Side-chain swaps in a minibinder against a SinR family protein

The target is a SinR family protein from Gammaproteobacteria, and the sequence shown may be one domain of it.

Target sequence: MSVYQINYDLRKQRDYSPLIERIQSYGTWCHPLKSAWIIVTDQTAVQVRDNLEAVMDGDDGLLVTRLQGEAAWYGLSNEISQWLKDNLQ

Starting design, an 89-residue minibinder: MYTIRKRYYRDGKLKIELELIFRDEKGTFAFILDYEGEPISVGKGPFTLDEAKAKILALIANRNPADLAEAEAAFDEAVAEIEAQRAAQ

Here is the predicted structure of the unmutated complex.
């Protein structure tokens, strides 16, 4: 299992529910910031990017980054903080 | 796919923002939940209706049990609106 941070830049006013639904289909997920998610999956970064870009527009931005475990944060909810402690090594 | 957004206020202050997403082909739900403007959404897997409701209510209970009745009402109203939209299709 690998942990990925997903960051996007959605540039048109449209329904992004299909993107959210696909991110939440990865089993374990966390939504710490409006345009950032963290997921745990056995997929590669390329597989995650391909899956998510399929429901995005050609002018959107998408970045999928594998996390190595070290993290620090500020101003996140207790629920998000606990998820990070449990899932980041 | 169906998406309903609900907001609940108490004493003029925004307490709960819920975005509920239903994938009718799979019978599964996804959600985004903010409490007092703060993201609190974490989860595991796509959800059945009962799983989504239980998770959302648990997240609100962890923040403030006084808001549970309204969180449940917001969820149930969102589901009813999704069902109404599906019936109109």
């Amino acid at each position: 299992m690998s942990v990925y941070q997903i960051n996007y830049d959605l540039r048109k006013q449209r329904d992004y529910s299909p993107l959210i639904e696909r991110i939440q289909s990865y089993g374990t997920w966390c939504h710490p910031l409006k345009s950032a998610w963290i997921i745990v999956t056995d997929q590669t970064a390329v597989q995650v990017r391909d899956n998510l870009e399929a429901v995005m527009d050609g002018d959107d931005g998408l970045l999928v980054t594998r996390l190595q475990g070290e993290a620090a944060w500020y101003g996140l909810s207790n629920e998000i903080s606990q998820w990070l402690k449990d899932n980041l090594q | 796919m169906y998406t309903i957004r609900k907001r609940y206020y108490r004493d003029g202050k925004l307490k709960i923002e819920l975005e509920l997403i239903f994938r009718d082909e799979k019978g599964t739900f996804a959600f985004i939940l903010d409490y007092e403007g703060e993201p609190i959404s974490v989860g595991k897997g796509p959800f059945t209706l009962d799983e989504a409701k239980a998770k959302i209510l648990a997240l609100i209970a962890n923040r403030n049990p006084a808001d549970l009745a309204e969180a449940e009402a917001a969820f149930d109203e969102a589901v009813a609106e999704i069902e109404a939209q599906r019936a109109a299709q």

All structures and effects described here are computed predictions, judged at the binding interface, and none has been measured.

The first candidate bears E38K and is predicted to engage the target far less tightly than the starting design does. The binder's Glu38 sits in a loop, where it rests against the target's Ser77 and forms a hydrogen bond with that residue's backbone. With lysine there, the binder cannot be placed on the target with any confidence. A carboxylate accepts hydrogen bonds whereas a lysine's amino group donates them, so the swap may remove an anchor, although the reversed charge could also be responsible. The starting design is kept.

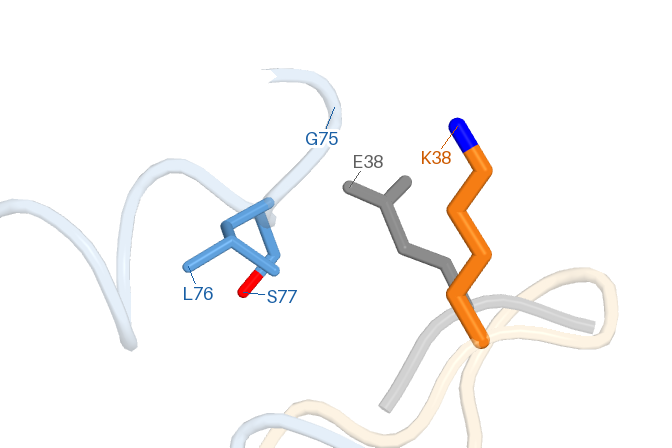
E38K is laid onto the earlier design's pose near the target's Gly75, Leu76 and Ser77, with the old side chain in gray, the new one in orange and the target's residues in blue. Dashes in these pictures mark polar contacts in a single prediction; the text follows the consensus of the predictions, so the two can differ.

Under D34E, predicted binding to the target is greatly improved. Asp34, on the binder's third strand, has no lasting contact with the target. Glutamate carries the same charge on a side chain one carbon longer and just reaches the target's Lys34. The opposite charges suit each other, but so faint a contact hardly explains so large a gain.

The surrounding interface also shifts. The binder's Pro39 gives up its backbone hydrogen bond to the target's Ser77 and settles against the target's His31 and Leu33, while the binder's Glu19 gains a hydrogen bond to the target's Ser17. The binder's Glu38 and Ile32 stop resting against the target's Ser77 and Trp37, respectively. The benefit may come from this reseating as a whole. D34E is carried forward and becomes the best design so far.

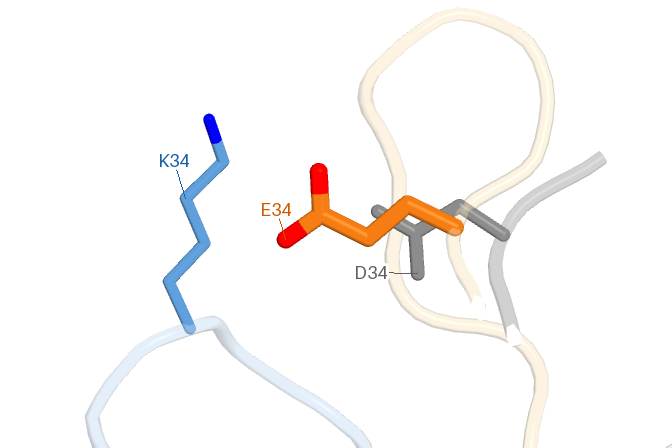
D34E is shown with the target's Lys34.

As a variant of the best design so far, I40V is a much weaker binder in the prediction. The binder's loop residue Ile40 lies against the target's Ser77, and valine, shorter by one carbon, keeps no consistent contact with the target. Both side chains are nonpolar and branched next to the backbone, so reach is the likely difference. Even a conservative swap can be costly when it shortens a side chain that spans a gap. Ile40 stays.

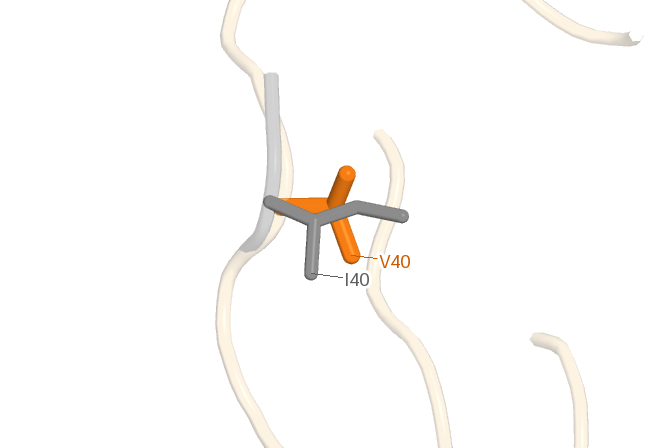
I40V is shown with the old binder laid onto the new pose, and no target residue is close enough to be drawn.

The computed effect of F31L on binding is strongly negative. Phe31, on the binder's third strand, forms a hydrogen bond to the target's Gln24 through its backbone, and the leucine variant yields no dependable model of the complex. Leucine has the same backbone groups, so that bond does not explain the result. The phenyl ring, which lies against the target's Trp29 in the starting design, may help hold the strand in position in a way that a smaller aliphatic group cannot. The swap is dropped.

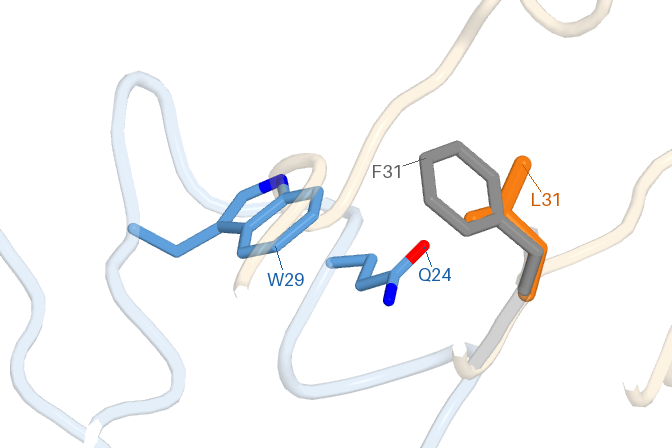
F31L is laid onto the earlier design's pose, with the target's Gln24 and Trp29.

The binder bearing G45T is expected to engage the target less tightly than the best design so far does. Gly45, in a binder loop, pairs backbone to backbone with the target's Tyr26 and Gly27. Threonine keeps the hydrogen bond to Gly27 and loses the one to Tyr26, and a renewed contact between the binder's Ile32 and the target's Trp37 does not make up the difference. Glycine allows close approach and backbone angles that a branched residue resists, which is probably what this pairing needs. Gly45 is retained.

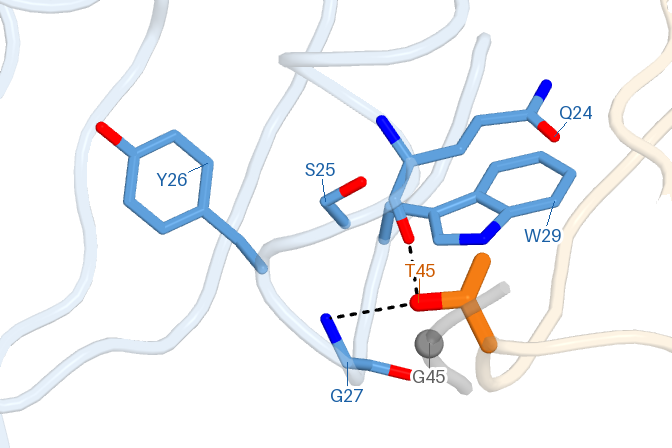
G45T is shown with the target's Gln24, Ser25, Tyr26, Gly27 and Trp29.

Modelled binding under S41K is severely impaired. The binder's loop residue Ser41 sits against the target's Trp29 and shares a backbone hydrogen bond with the target's His31. With lysine, the predicted binding arrangement becomes unreliable. Where two backbones run this close, a long charged side chain may find neither room nor enough water around it. The best design so far is unchanged.

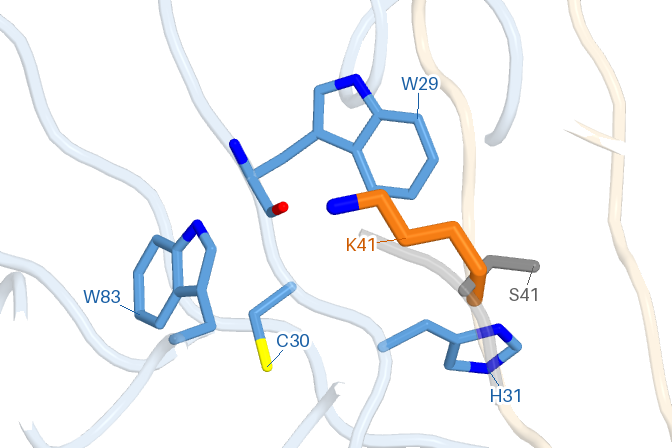
S41K is laid onto the earlier design's pose, with the target's Trp29, Cys30, His31 and Trp83.

The F31W candidate is predicted to be a far weaker binder than the best design so far. The binder's Phe31 supplies a backbone hydrogen bond to the target's Gln24, and with tryptophan, as with leucine, no trustworthy complex emerges. Keeping an aromatic ring is therefore not enough. Since a smaller and a larger hydrophobic residue both fare badly, the position seems to depend on the particular shape of phenylalanine, though the contacts do not show why. Phe31 stays.

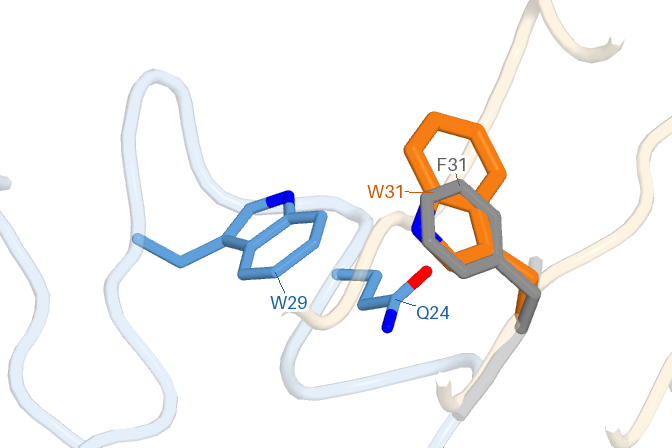
F31W is laid onto the earlier design's pose, with the target's Gln24 and Trp29.

M1R has a large negative effect on predicted binding. Met1, at the binder's amino terminus, lies across the target's Ser17, Pro18 and Glu21, on the face of a helix. Arginine might seem a natural partner for Glu21, yet it keeps only the contacts with Ser17 and Pro18. Methionine's flexible, nonpolar chain apparently fits this surface better.

Much of the reseating seen with D34E is also undone. The binder's Pro39 leaves the target's His31 and Leu33 and bonds to Ser77 again, and the binder's Glu19 loses its hydrogen bond to the target's Ser17. The binder's Glu34 does form a salt bridge with the target's Lys34, and the binder's Ile32 regains the target's Trp37, but these gains do not compensate. Met1 is kept.

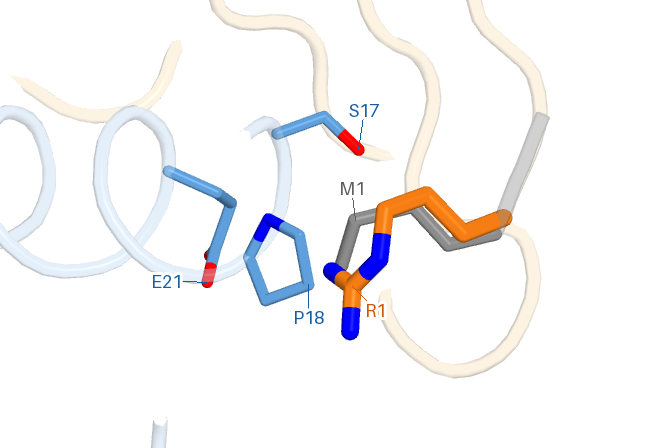
M1R is shown with the target's Ser17, Pro18 and Glu21.

With S41V, the binder is modelled as engaging the target far less tightly than the best design so far does. In place of Ser41's contact with the target's Trp29 and its backbone bond to the target's His31, there is no securely placed complex. Valine is uncharged, so the charge of lysine cannot be the whole problem at this position. Both replacements are bulkier than serine and lack its hydroxyl, and either feature could matter. The swap is not taken forward.

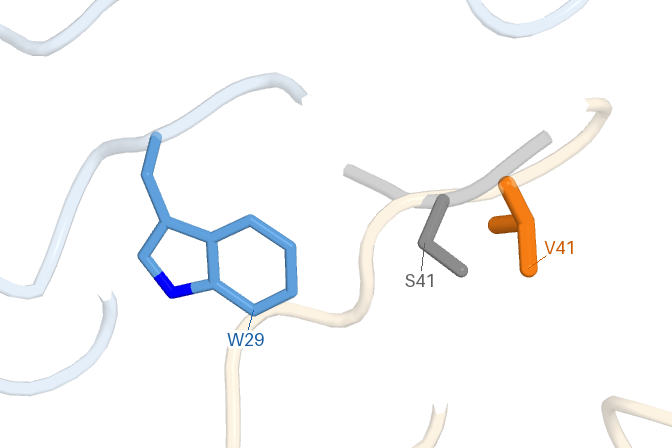
S41V is shown with the target's Trp29.

Binding under L59Y is predicted to be badly impaired. Leu59, on the binder's first helix, leans against the target's Glu79. Tyrosine could in principle offer that glutamate a hydrogen bond, but the model no longer settles on a credible way for the proteins to meet. The long, rigid ring may crowd the target or disturb how the helix sits against the rest of the binder. Leu59 remains.

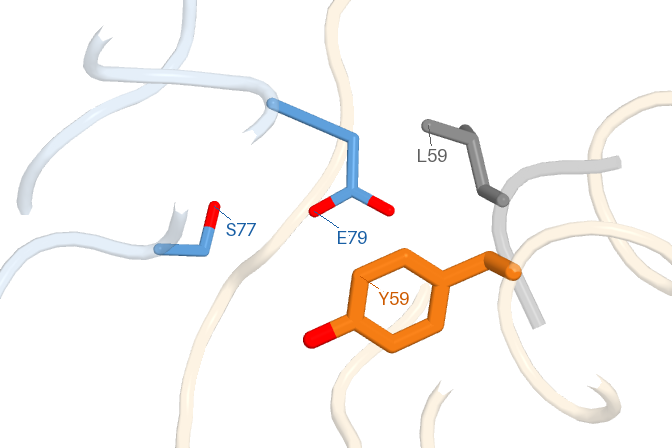
L59Y is shown with the target's Ser77 and Glu79.

As a variant of the best design so far, S41N is a far poorer binder by computation. Once again the binder's Ser41, with its contact to the target's Trp29 and backbone bond to the target's His31, is replaced, and the binder's placement becomes uncertain. Asparagine is neutral and polar, so polarity alone does not stand in for serine. Charged, nonpolar and polar replacements share a larger size, which makes lack of room the simplest inference. Ser41 stays.

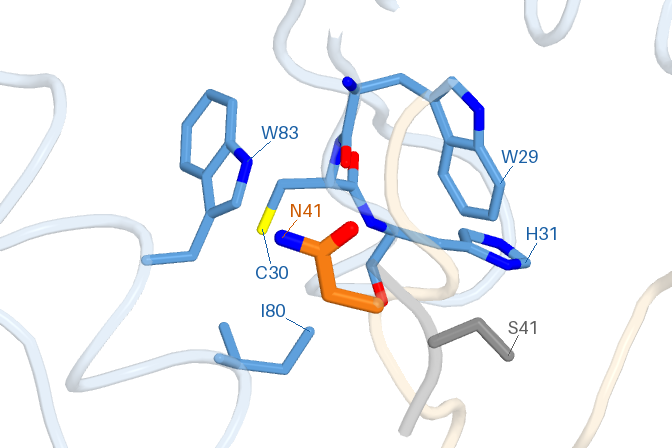
S41N is laid onto the earlier design's pose, with the target's Trp29, Cys30, His31, Ile80 and Trp83.

The predicted effect of I32A on binding is sharply negative. Ile32 projects from the binder's third strand onto the target's Ile20 and His31. Alanine only grazes Ile20 and no longer reaches His31, and a new contact between the binder's Asn62 and the target's Glu79 does not offset this. The swap probably leaves a hydrophobic patch poorly covered, so this position appears to need bulk. Ile32 is retained.

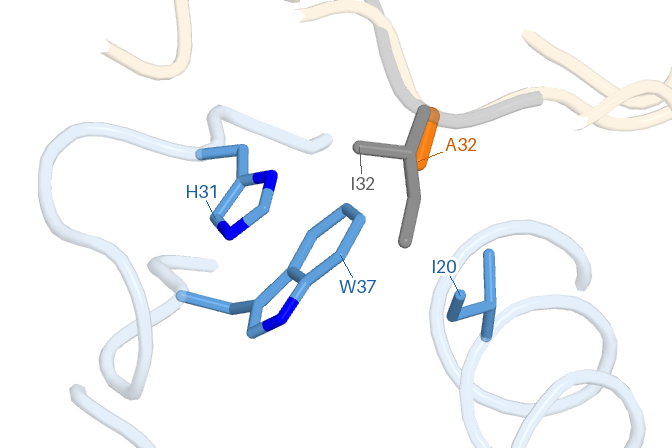
I32A is shown with the target's Ile20, His31 and Trp37.

The binder bearing G43V is expected to hold the target much less tightly than the best design so far does. The binder's Gly43 forms a backbone hydrogen bond with the target's Trp29, in the same stretch as Ser41 and Gly45. With valine, the prediction gives no convincing bound arrangement. The bond itself needs no side chain, and adding a branched one plausibly pushes the backbones apart or strains the loop. Gly43 is kept.

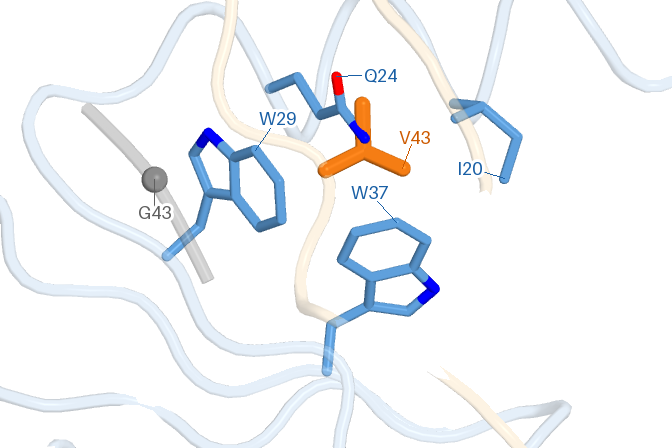
G43V is laid onto the earlier design's pose, with the target's Ile20, Gln24, Trp29 and Trp37.

Under P46L, computed binding to the target is greatly improved. The binder's loop residue Pro46 touches only the target's Ser25. Leucine spreads across the target's Glu21, Gln24 and Ser25 and adds a backbone hydrogen bond with Gln24. Proline has no amide hydrogen and restricts the chain, so replacing it frees the backbone while supplying a side chain that can lie along the carbon portions of these polar residues. Both changes probably help.

Elsewhere, the binder's Asn62 comes to rest against the target's Glu79, and the binder's Gly45 loses its backbone bond to the target's Gly27, which suggests that the loop adjusts. P46L joins D34E in the best design so far.

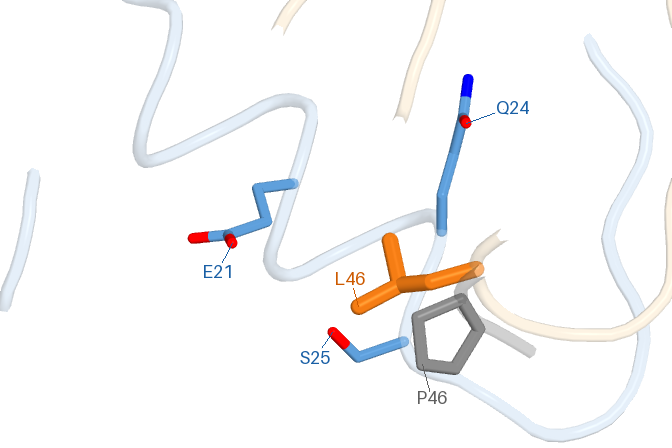
P46L is shown with the target's Glu21, Gln24 and Ser25.

The L46Y candidate is a much weaker predicted binder than this updated design. Like the binder's Leu46, tyrosine contacts the target's Glu21, Gln24 and Ser25, and it adds hydrogen bonds to the side chain and backbone of Glu21. However, the backbone bond with Gln24 disappears. Elsewhere, the binder's Thr3 gains contact with the target's Ser17, and the binder's Gly37 loses its backbone hydrogen bond to the target's Lys34. Tyrosine and proline both lack the Gln24 bond, which suggests that it matters more than extra polar contacts to an exposed glutamate. Leu46 stays.

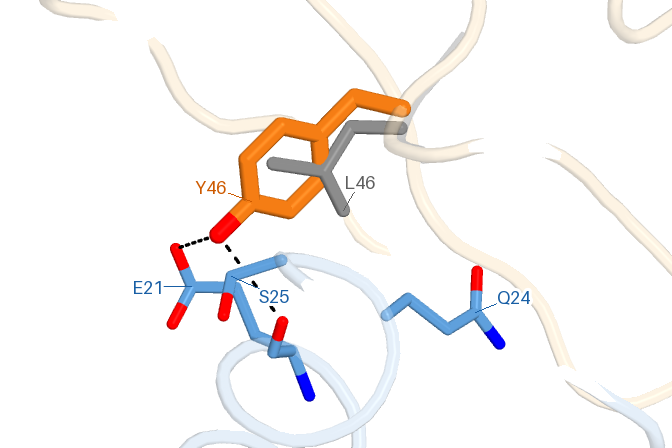
L46Y is shown with the target's Glu21, Gln24 and Ser25.

The effect of E19V on predicted binding is roughly neutral. Glu19, on the binder's second strand, by now only brushes the target's Ser17, and valine makes no persistent contact with the target. The position seems peripheral in this design. The bond from the binder's Gly37 to the target's Lys34 is lost here too, at no evident cost, so its loss is unlikely to explain the L46Y result. With nothing gained, Glu19 is kept.

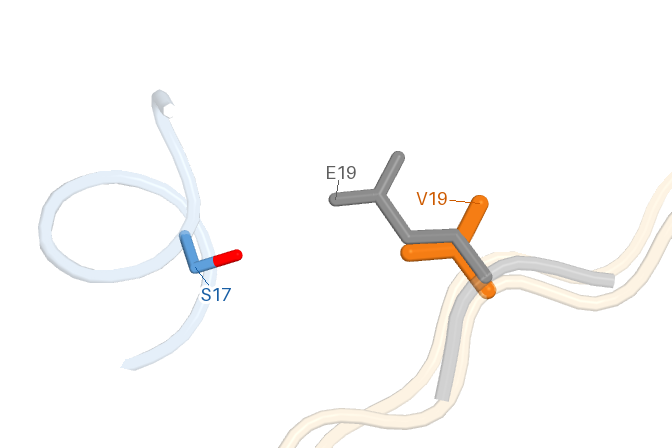
E19V is shown with the target's Ser17.

The best design overall is D34E/P46L. It is predicted to bind far better than the starting design, and its interface is modelled with confidence.

Final sequence: MYTIRKRYYRDGKLKIELELIFRDEKGTFAFILEYEGEPISVGKGLFTLDEAKAKILALIANRNPADLAEAEAAFDEAVAEIEAQRAAQ

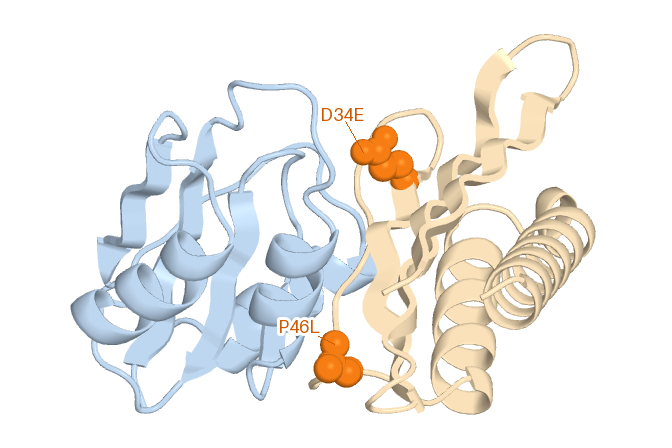
The whole final complex is shown with the target in pale blue, the binder in pale orange and the side chains changed by D34E/P46L as orange spheres.

The predictions favor a binder that runs its backbone closely along the target from Gln24 to His31. That pairing is carried by the binder's Ser41, Gly43, Gly45 and Leu46. They favor serine at 41, glycine at 43 and 45, and leucine at 46, where it covers the target's Glu21, Gln24 and Ser25 while preserving the backbone bond to Gln24.

Around that stretch, the models favor well-fitted nonpolar side chains on the binder: Ile32 against the target's Ile20, His31 and Trp37, Met1 across the target's Ser17, Pro18 and Glu21, Ile40 at the target's Ser77, Leu59 at the target's Glu79, and phenylalanine at binder position 31. Glutamate is preferred to aspartate at binder position 34, apparently for how the neighboring loop then sits. The binder's Val42, against the target's Cys30, Ile80 and Trp83, its Phe47, against the target's Trp29, and its Arg23, in a salt bridge with the target's Glu21, also form part of the interface, but they remain untested.

The predictions argue against adding bulk at binder positions 41, 43 and 45, shortening the isoleucines at 32 and 40, and introducing larger aromatic rings at 31, 46 or 59. They also disfavor arginine at 1 and lysine at 38. In these models, close backbone pairing and good shape fit appear to count for more than an added charge or side-chain hydrogen bond.